Substitutions in a Nanobody Against an SDR Family Oxidoreductase

The target is an SDR family oxidoreductase from Actinomycetes, possibly a single domain of it.

Target sequence: MKIDLSGRTALVTGSTSGIGEATAQALAGAGAEVVINGREPGSVAETTKRLGVGGITADVGTAEGAAALVEQLPDADILVNNVGMFVTRPVFEITDEEWLRIYEVNVLSGVRLARHYTPRMAGRG

Starting nanobody: QVQLVESGGGLVQAGGSLRLSCAASRSIITFFDWGWYRQAPGKQRELVADISDSGSTNYADSVKGRFTIARDNAKNTAYLQMNSLKPEDTAVYYCNATSNSRGELILWGQGTQVTVSS

Predicted structure:
């Protein structure tokens, strides 16, 4: 099957390595204008150069980082939420504050971005 | 929806000149650094020249004295003047720009072909 995404803009969060980078590469190979994302400026710069795509340095696991990202990229046709974190300690040793951080990174990062992009996608059909 | 658009590429005889332009589509973004890179078939992209917001420039050794990078902040545009072109300069030329604003944005253009015939 050949997929042609020419003219589409795709944002892939947490995409300077691993599954996120592979996803970004596949979308770019299908013709999409891809924007990658990561928290570390050096990793973002290296990945944009390797893939020939744009990139935004932002910690989308925070409200501030998500806001900064959407300011730089107001519209996208494809959103891939790939950011997450793990805590490997026993559950009864994880503080309430740590649980709230896990929730913010794993859940709210995607929610914040989807709230911004999804209505704009729907309005364009 | 910021895009970098290169122009000015083409076919030129050795010894000739070309001027490449790279314009950003959104005027409200201030770019900190502009750069020109090139990629010949089978090779990695290599830096040709860059220019900072202070006007400080760097050039690859292979192009020093022949190429000049410039920027026009009012037009949100970067230029590469290429003089005394050699067949070895044949490549796809890409512009790159980096925003120093919140959420540091890095963009690459789609590239423009420069072909220098002997």
């Amino acid at each position: 099957m050949k997929i042609d995404l020419s003219g589409r803009t795709a944002l892939v969060t947490g995409s300077t390595s691993g599954i996120g980078e592979a996803t970004a590469q596949a979308l770019a190979g299908a013709g999409a204008e891809v924007v990658i994302n990561g928290r570390e400026p050096g990793s973002v710069a290296e990945t944009t150069k390797r893939l020939g795509v744009g990139g935004i340095t932002a910690d989308v696991g925070t409200a501030e980082g998500a806001a900064a990202l959407v300011e730089q990229l107001p519209d996208a046709d494809i959103l891939v939420n790939n950011v997450g974190m793990f805590v490997t300690r026993p559950v009864f040793e994880i503080t309430d504050e740590e649980w709230l951080r896990i929730y913010e990174v794993n859940v709210l990062s995607g929610v914040r971005l989807a709230r911004h992009y999804t209505p704009r996608m729907a309005g364009r059909g | 929806q910021v895009q970098l658009v290169e122009s000015g590429g083409g076919l030129v005889q050795a010894g000739g000149s070309l001027r490449l332009s790279c314009a950003a589509s959104r005027s409200i973004i201030t770019f900190f650094d502009w750069g020109w890179y090139r990629q010949a078939p089978g090779k990695q992209r290599e830096l040709v020249a860059d220019i900072s917001d202070s006007g400080s420039t760097n050039y690859a050794d292979s192009v020093k004295g022949r190429f000049t990078i410039a920027r026009d902040n009012a037009k949100n545009t970067a230029y590469l003047q290429m003089n005394s072109l050699k067949p070895e300069d044949t490549a796809v030329y890409y512009c790159n720009a980096t925003s120093n604003s919140r959420g540091e944005l890095i963009l690459w253009g789609q590239g423009t072909q420069v072909t220098v015939s002997s």

Every structure and change in binding described here is a computer prediction, not a measurement.

Step 1 puts alanine in place of Gly103 in the binder's CDR3 loop (numbering runs sequentially along each chain). The starting design cannot be placed reliably on the target, so the glycine has no assignable contacts. The substitution is expected to enhance affinity greatly, and the variant becomes the incumbent, the design on which further changes are made. Ala103 rests against the target's helical Ala68, and its backbone hydrogen-bonds to target Gln72. The methyl group probably supplies a small nonpolar contact while restraining a loop that glycine leaves flexible.

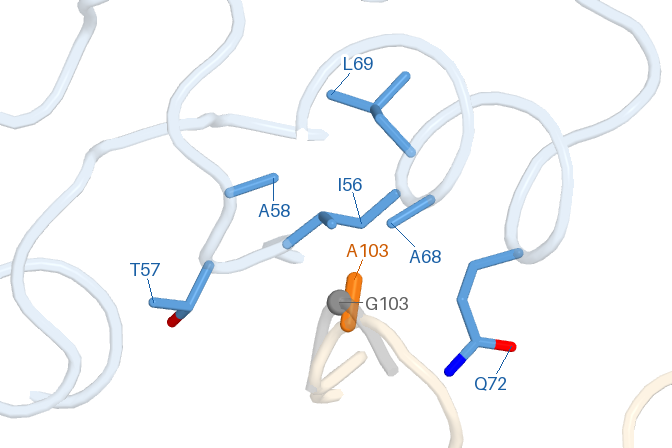
Alanine in place of Gly103, near target Ala68 and Gln72, with the old side chain gray, the new one orange and target residues blue. In every panel, a dashed line is a polar contact in that particular model; the text follows the consensus of the predictions, so the two can differ.

Step 2 tries arginine in place of Ser99 and methionine in place of Leu105, both in CDR3. The serine only grazes target Gln72, while the leucine lies against Ile56 on a target strand. Predicted affinity is essentially unchanged, and the incumbent stays. Arg99 hydrogen-bonds to both the side chain and backbone of target Gln72, and Met105 reaches target Val35, Ile56 and Gln72. These added contacts bring no evident benefit here.

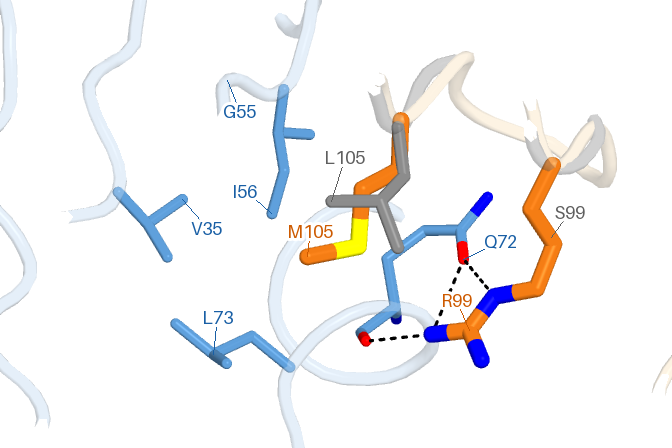
Arginine in place of Ser99 and methionine in place of Leu105, with target Val35, Ile56 and Gln72.

Step 3 tests only methionine in place of Leu105, the residue that meets target Ile56. Affinity is again expected to stay about the same, so leucine remains. The methionine touches target Ile56 and Gln72, and binder Ser99 gains a hydrogen bond to that glutamine. In this setting, the two similarly sized hydrophobic side chains appear interchangeable.

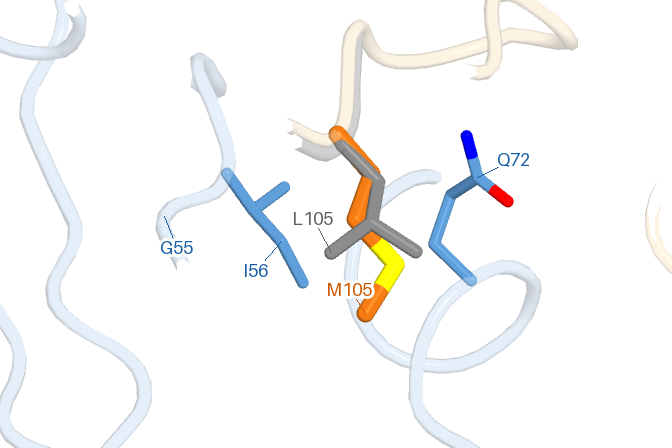
Methionine in place of Leu105, beside target Gly55, Ile56 and Gln72.

Step 4 combines arginine in place of Ser99 and methionine in place of Leu105 with glycine in place of Ser101 and, in CDR1, isoleucine in place of Phe31. Ser99 brushes target Gln72, Ser101 hydrogen-bonds to it, Leu105 meets target Ile56, and Phe31 has no lasting contact. The set is expected to enhance affinity, and all four substitutions pass into the incumbent.

Arg99 and Met105 make much the same contacts as in step 2, Gly101 hardly reaches target Gln72, and Ile31 stays off the interface. Elsewhere, binder Gln1 meets target Thr9, binder Gln3 hydrogen-bonds to target Glu33, and the backbone of binder Asn100 bonds to target Gln72. Comparison with step 2 suggests that Ile31, Gly101 or both make the difference, perhaps because glycine lets the loop settle more comfortably around the glutamine.

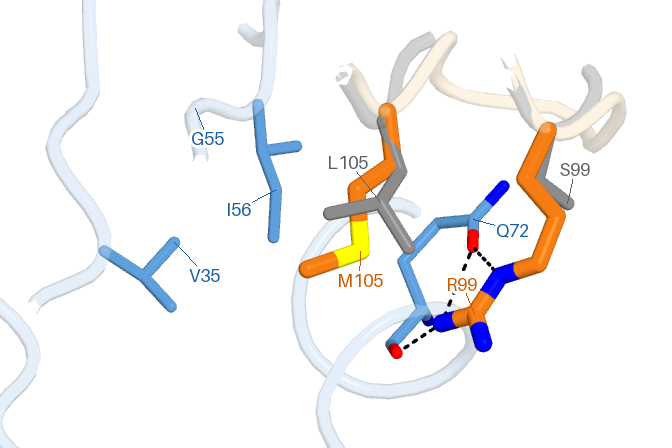
Arginine in place of Ser99 and methionine in place of Leu105, near target Val35, Gly55, Ile56 and Gln72.

Step 5 introduces threonine in place of Ile28, a CDR1 residue with no persistent target contact. This is expected to leave affinity much as it is, and it is not kept. Thr28 also finds no partner, which probably explains why a smaller, more polar side chain matters so little.

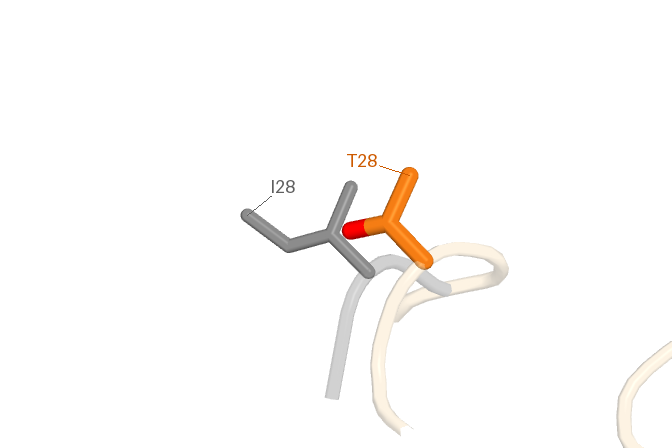
Threonine in place of Ile28, with no target residue near enough to draw.

Step 6 puts lysine in place of Arg102 and asparagine in place of Met105. In the incumbent's CDR3, the arginine leans on target Ala68 and forms a salt bridge with target Glu71, while the methionine covers target Val35, Ile56 and Gln72. The pair is expected to reduce affinity sharply and is dropped. No reliable binding arrangement remains. Lysine keeps the charge but lacks arginine's broad hydrogen-bonding group, and asparagine is short and polar for a hydrophobic patch, so either could be responsible.

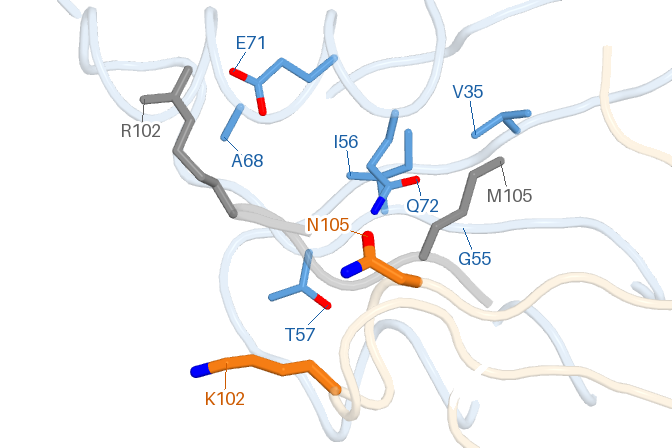
Lysine in place of Arg102 and asparagine in place of Met105, overlaid on the incumbent's pose near target Val35, Ile56, Ala68 and Glu71.

Step 7 alters CDR3 with valine in place of Thr98, leucine in place of Arg99, tyrosine in place of Asn100 and leucine in place of Met105. Thr98 has no regular partner, Arg99 and the Asn100 backbone hydrogen-bond to target Gln72, and Met105 spans target Val35, Ile56 and Gln72. The incumbent stands, as these changes are expected to reduce affinity. Val98 and Tyr100 make no lasting contact, Leu99 only skims the glutamine, and Leu105 touches just Ile56. Binder Gln1 also leaves target Thr9. The lost hydrogen bonds, which a leucine side chain cannot supply, are a plausible cause, though no substitution is isolated.

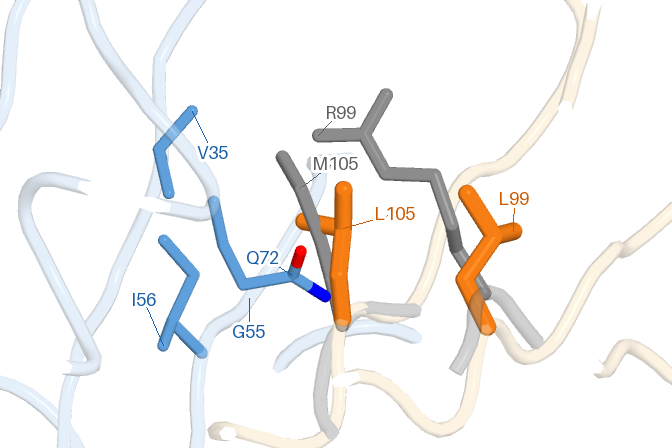
Leucine in place of both Arg99 and Met105, with target Val35, Ile56 and Gln72.

Step 8 pairs leucine in place of Arg99 with proline in place of Ala103. Both old residues hydrogen-bond to target Gln72, the alanine through its backbone, and the alanine also touches target Ala68. A large reduction in affinity is expected, and neither change is retained. The variant has no dependable position on the target. Proline lacks an amide hydrogen and restricts the backbone, so it may disrupt the bond from position 103 and compound the loss of arginine.

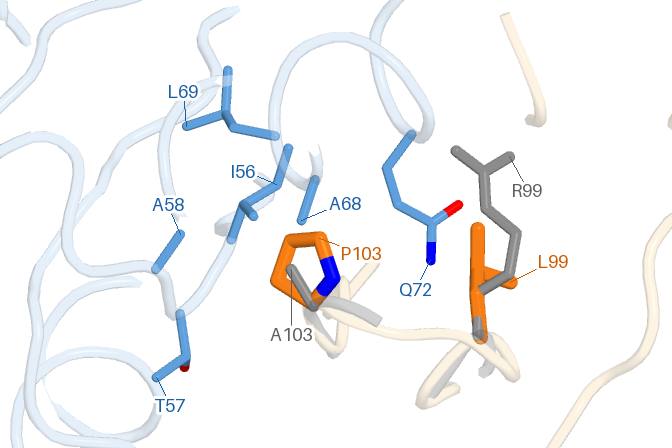
Leucine in place of Arg99 and proline in place of Ala103, near target Ile56, Ala68 and Gln72.

Step 9 tries glutamine in place of Gly101, which scarcely touches target Gln72, and leucine in place of Met105, which lies across target Val35, Ile56 and Gln72. Together they are expected to reduce affinity, so the incumbent is kept. Gln101 now rests against target Glu71 and Gln72, but Leu105 misses target Val35. Binder Gln1 loses target Thr9, and the Asn100 backbone loses its bond to target Gln72. The new packing may not repay a shifted loop and poorer coverage of the hydrophobic patch.

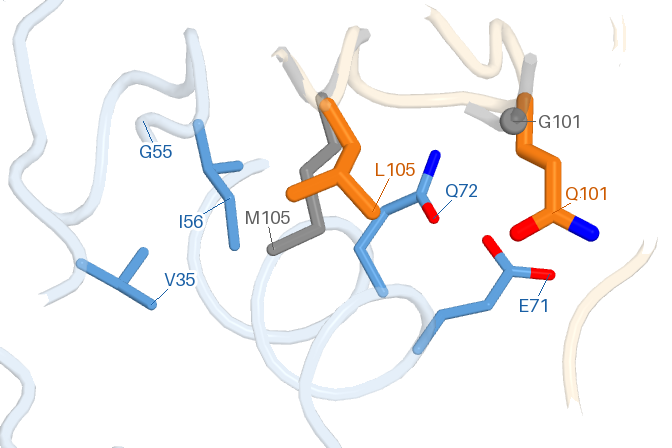
Glutamine in place of Gly101 and leucine in place of Met105, with target Val35, Ile56, Glu71 and Gln72.

Step 10 gives the binder asparagine in place of Ile31, leucine in place of Met105 and, in CDR2, threonine in place of Ser52 and aspartate in place of Ser54. Only the methionine has steady target contacts, with Val35, Ile56 and Gln72. This combination is expected to reduce affinity and is set aside.

Leu105 keeps target Ile56 and Gln72 but not Val35, and the other new residues remain off the interface. The binder's N-terminus rearranges: Val2 engages target Glu33 and Val35, Gln3 trades its hydrogen bond to Glu33 for packing, and Gln1 leaves target Thr9. Arg99 also loses its bond to the target backbone. Leucine is common to steps 7, 9 and 10, hinting that methionine now suits position 105 better, but each step includes other changes.

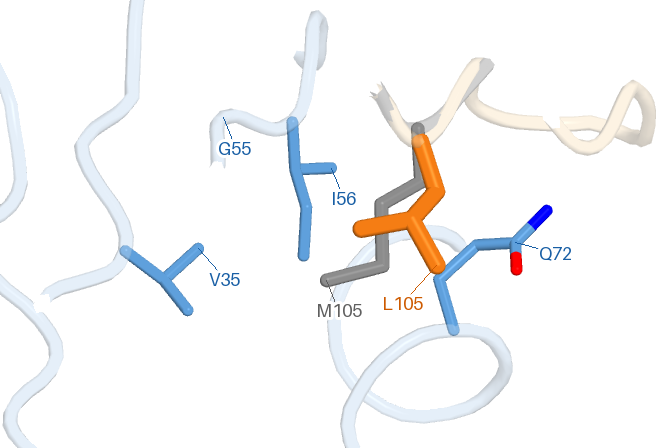
Leucine in place of Met105, beside target Val35, Ile56 and Gln72.

Step 11 puts asparagine in place of Arg102 and tyrosine in place of Ile106, both in CDR3. The arginine touches target Ala68 and pairs with target Glu71. The isoleucine nestles against Ala45 and Thr48 on a target helix, and its backbone hydrogen-bonds to that of target Gly55. The substitutions are expected to reduce affinity greatly and are discarded. With no trustworthy complex to inspect, the likely causes are the missing positive charge, an aromatic ring too bulky for the space beside the helix, or both.

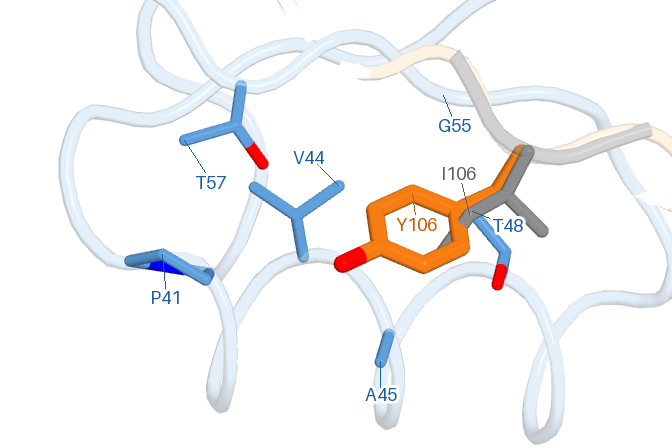
Tyrosine in place of Ile106, near target Ala45, Thr48 and Gly55.

Step 12 introduces arginine in place of Thr30 in CDR1 and glycine in place of Ser54 in CDR2. Neither old residue contacts the target consistently. The pair is expected to enhance affinity, and the variant becomes the incumbent. The new residues have no steady contacts either, but binder Ile29 now lies against target Glu71 and Gln72, and the Arg102 backbone hydrogen-bonds to target Glu71. The bonds from binder Gln3 to target Glu33 and binder Asn100 to target Gln72 disappear. The benefit seems indirect, perhaps a repositioning of CDR1, and cannot be assigned to either substitution.

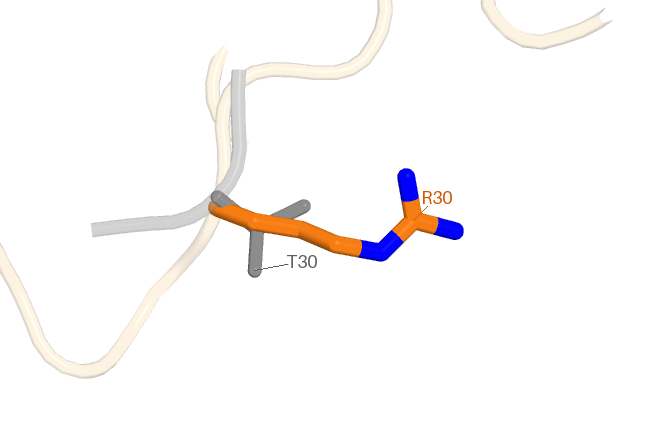
Arginine in place of Thr30, with no target residue close enough to show.

Step 13 tests glutamine in place of Arg99, which hydrogen-bonds to the side chain and backbone of target Gln72. This single change is expected to reduce affinity, so arginine stays. Gln99 makes only glancing contact with Gln72. The contacts that binder Ile29 and Arg102 gained in step 12 vanish, although framework Tyr37 now meets target Lys49. Arginine's reach and hydrogen-bond donors probably hold the loops against the helix. Its value seems to depend on its surroundings, since step 2 shows no gain.

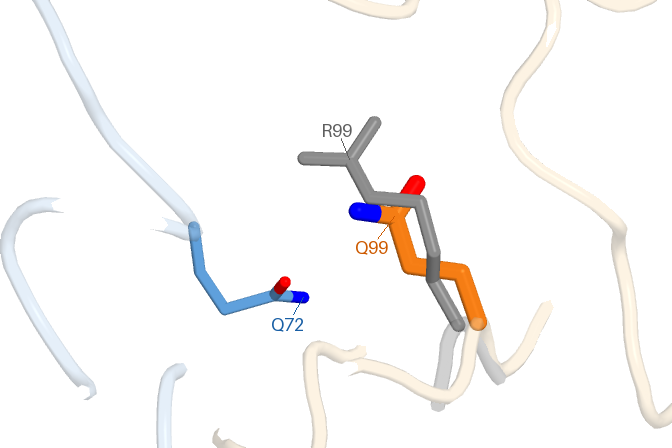
Glutamine in place of Arg99, beside target Gln72.

Step 14 puts threonine in place of Ala103, tyrosine in place of Glu104, histidine in place of Met105 and glutamine in place of Ile106. The old stretch pairs with a target strand, backbone to backbone, through Glu104 with target Thr57 and Ile106 with target Gly55. It also covers the target's Val35, Ala45, Thr48, Ile56, Ala68 and Gln72. The changes are expected to reduce affinity severely, and the incumbent holds. The variant finds no convincing placement, plausibly because more polar side chains at 103, 105 and 106 undo the packing that supports the strand pairing.

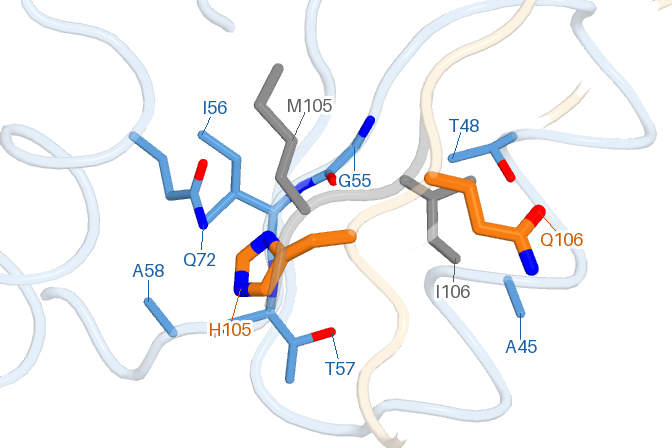
Histidine in place of Met105 and glutamine in place of Ile106, overlaid on the incumbent's pose near target Ala45, Thr48, Ile56 and Gln72.

Step 15 tries serine in place of Arg99, aspartate in place of Asn100, valine in place of Arg102 and glycine in place of Ala103. On the target, Arg99 bonds to Gln72, Asn100 grazes it, Arg102 grips Ala67, Ala68 and Glu71, and Ala103 meets Ala68 and Gln72. A steep reduction in affinity is expected, and the variant is not adopted. Its contacts cannot be assigned reliably. Removing both arginines and adding an acid near target Glu71 is probably unfavorable, and glycine reverses step 1.

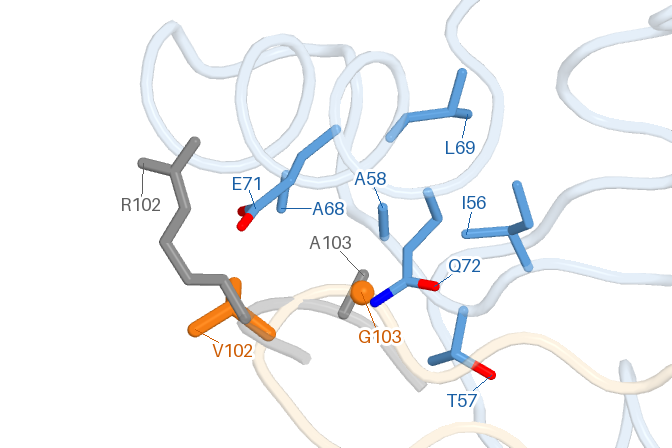
Valine in place of Arg102 and glycine in place of Ala103, with target Ala68, Glu71 and Gln72.

The best design overall is the incumbent from step 12. It differs from the start by Arg30, Ile31, Gly54, Arg99, Gly101, Ala103 and Met105, which together are expected to enhance affinity greatly, and its interface is modelled with confidence.

Final nanobody: QVQLVESGGGLVQAGGSLRLSCAASRSIIRIFDWGWYRQAPGKQRELVADISDGGSTNYADSVKGRFTIARDNAKNTAYLQMNSLKPEDTAVYYCNATRNGRAEMILWGQGTQVTVSS

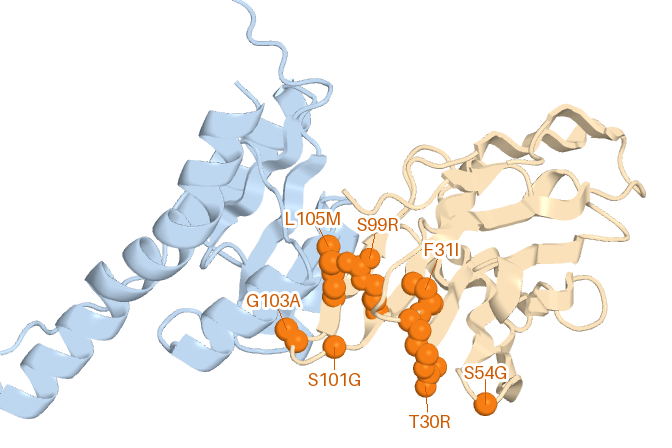
The final complex, with the target pale blue, the binder pale orange and side chains that differ from the start as orange spheres.

The predictions favor a binder whose CDR3 pairs with the target strand from Gly55 to Thr57 while holding the helix from Ala67 to Gln72. On the helix side, they favor arginine at binder position 99 for hydrogen bonds to Gln72, arginine at 102 for a salt bridge to Glu71, and a small alanine at 103 against Ala68. Single substitutions support the choices at 99 and 103, whereas the case for 102 rests on combined changes.

Along the strand, the backbones of binder residues 104 and 106 supply the pairing. Position 105 suits a hydrophobic side chain over target Val35 and Ile56, with methionine perhaps ahead of leucine, and 106 suits an aliphatic one against target Ala45 and Thr48. Binder Ile29 and framework Gln3 and Trp108 complete the rim, the tryptophan meeting target Thr48 and Lys49. The changes to avoid, by these predictions, are removing either CDR3 arginine, putting glycine or proline at 103, and introducing polar or aromatic side chains at 105 and 106, though most of these appear only alongside other substitutions.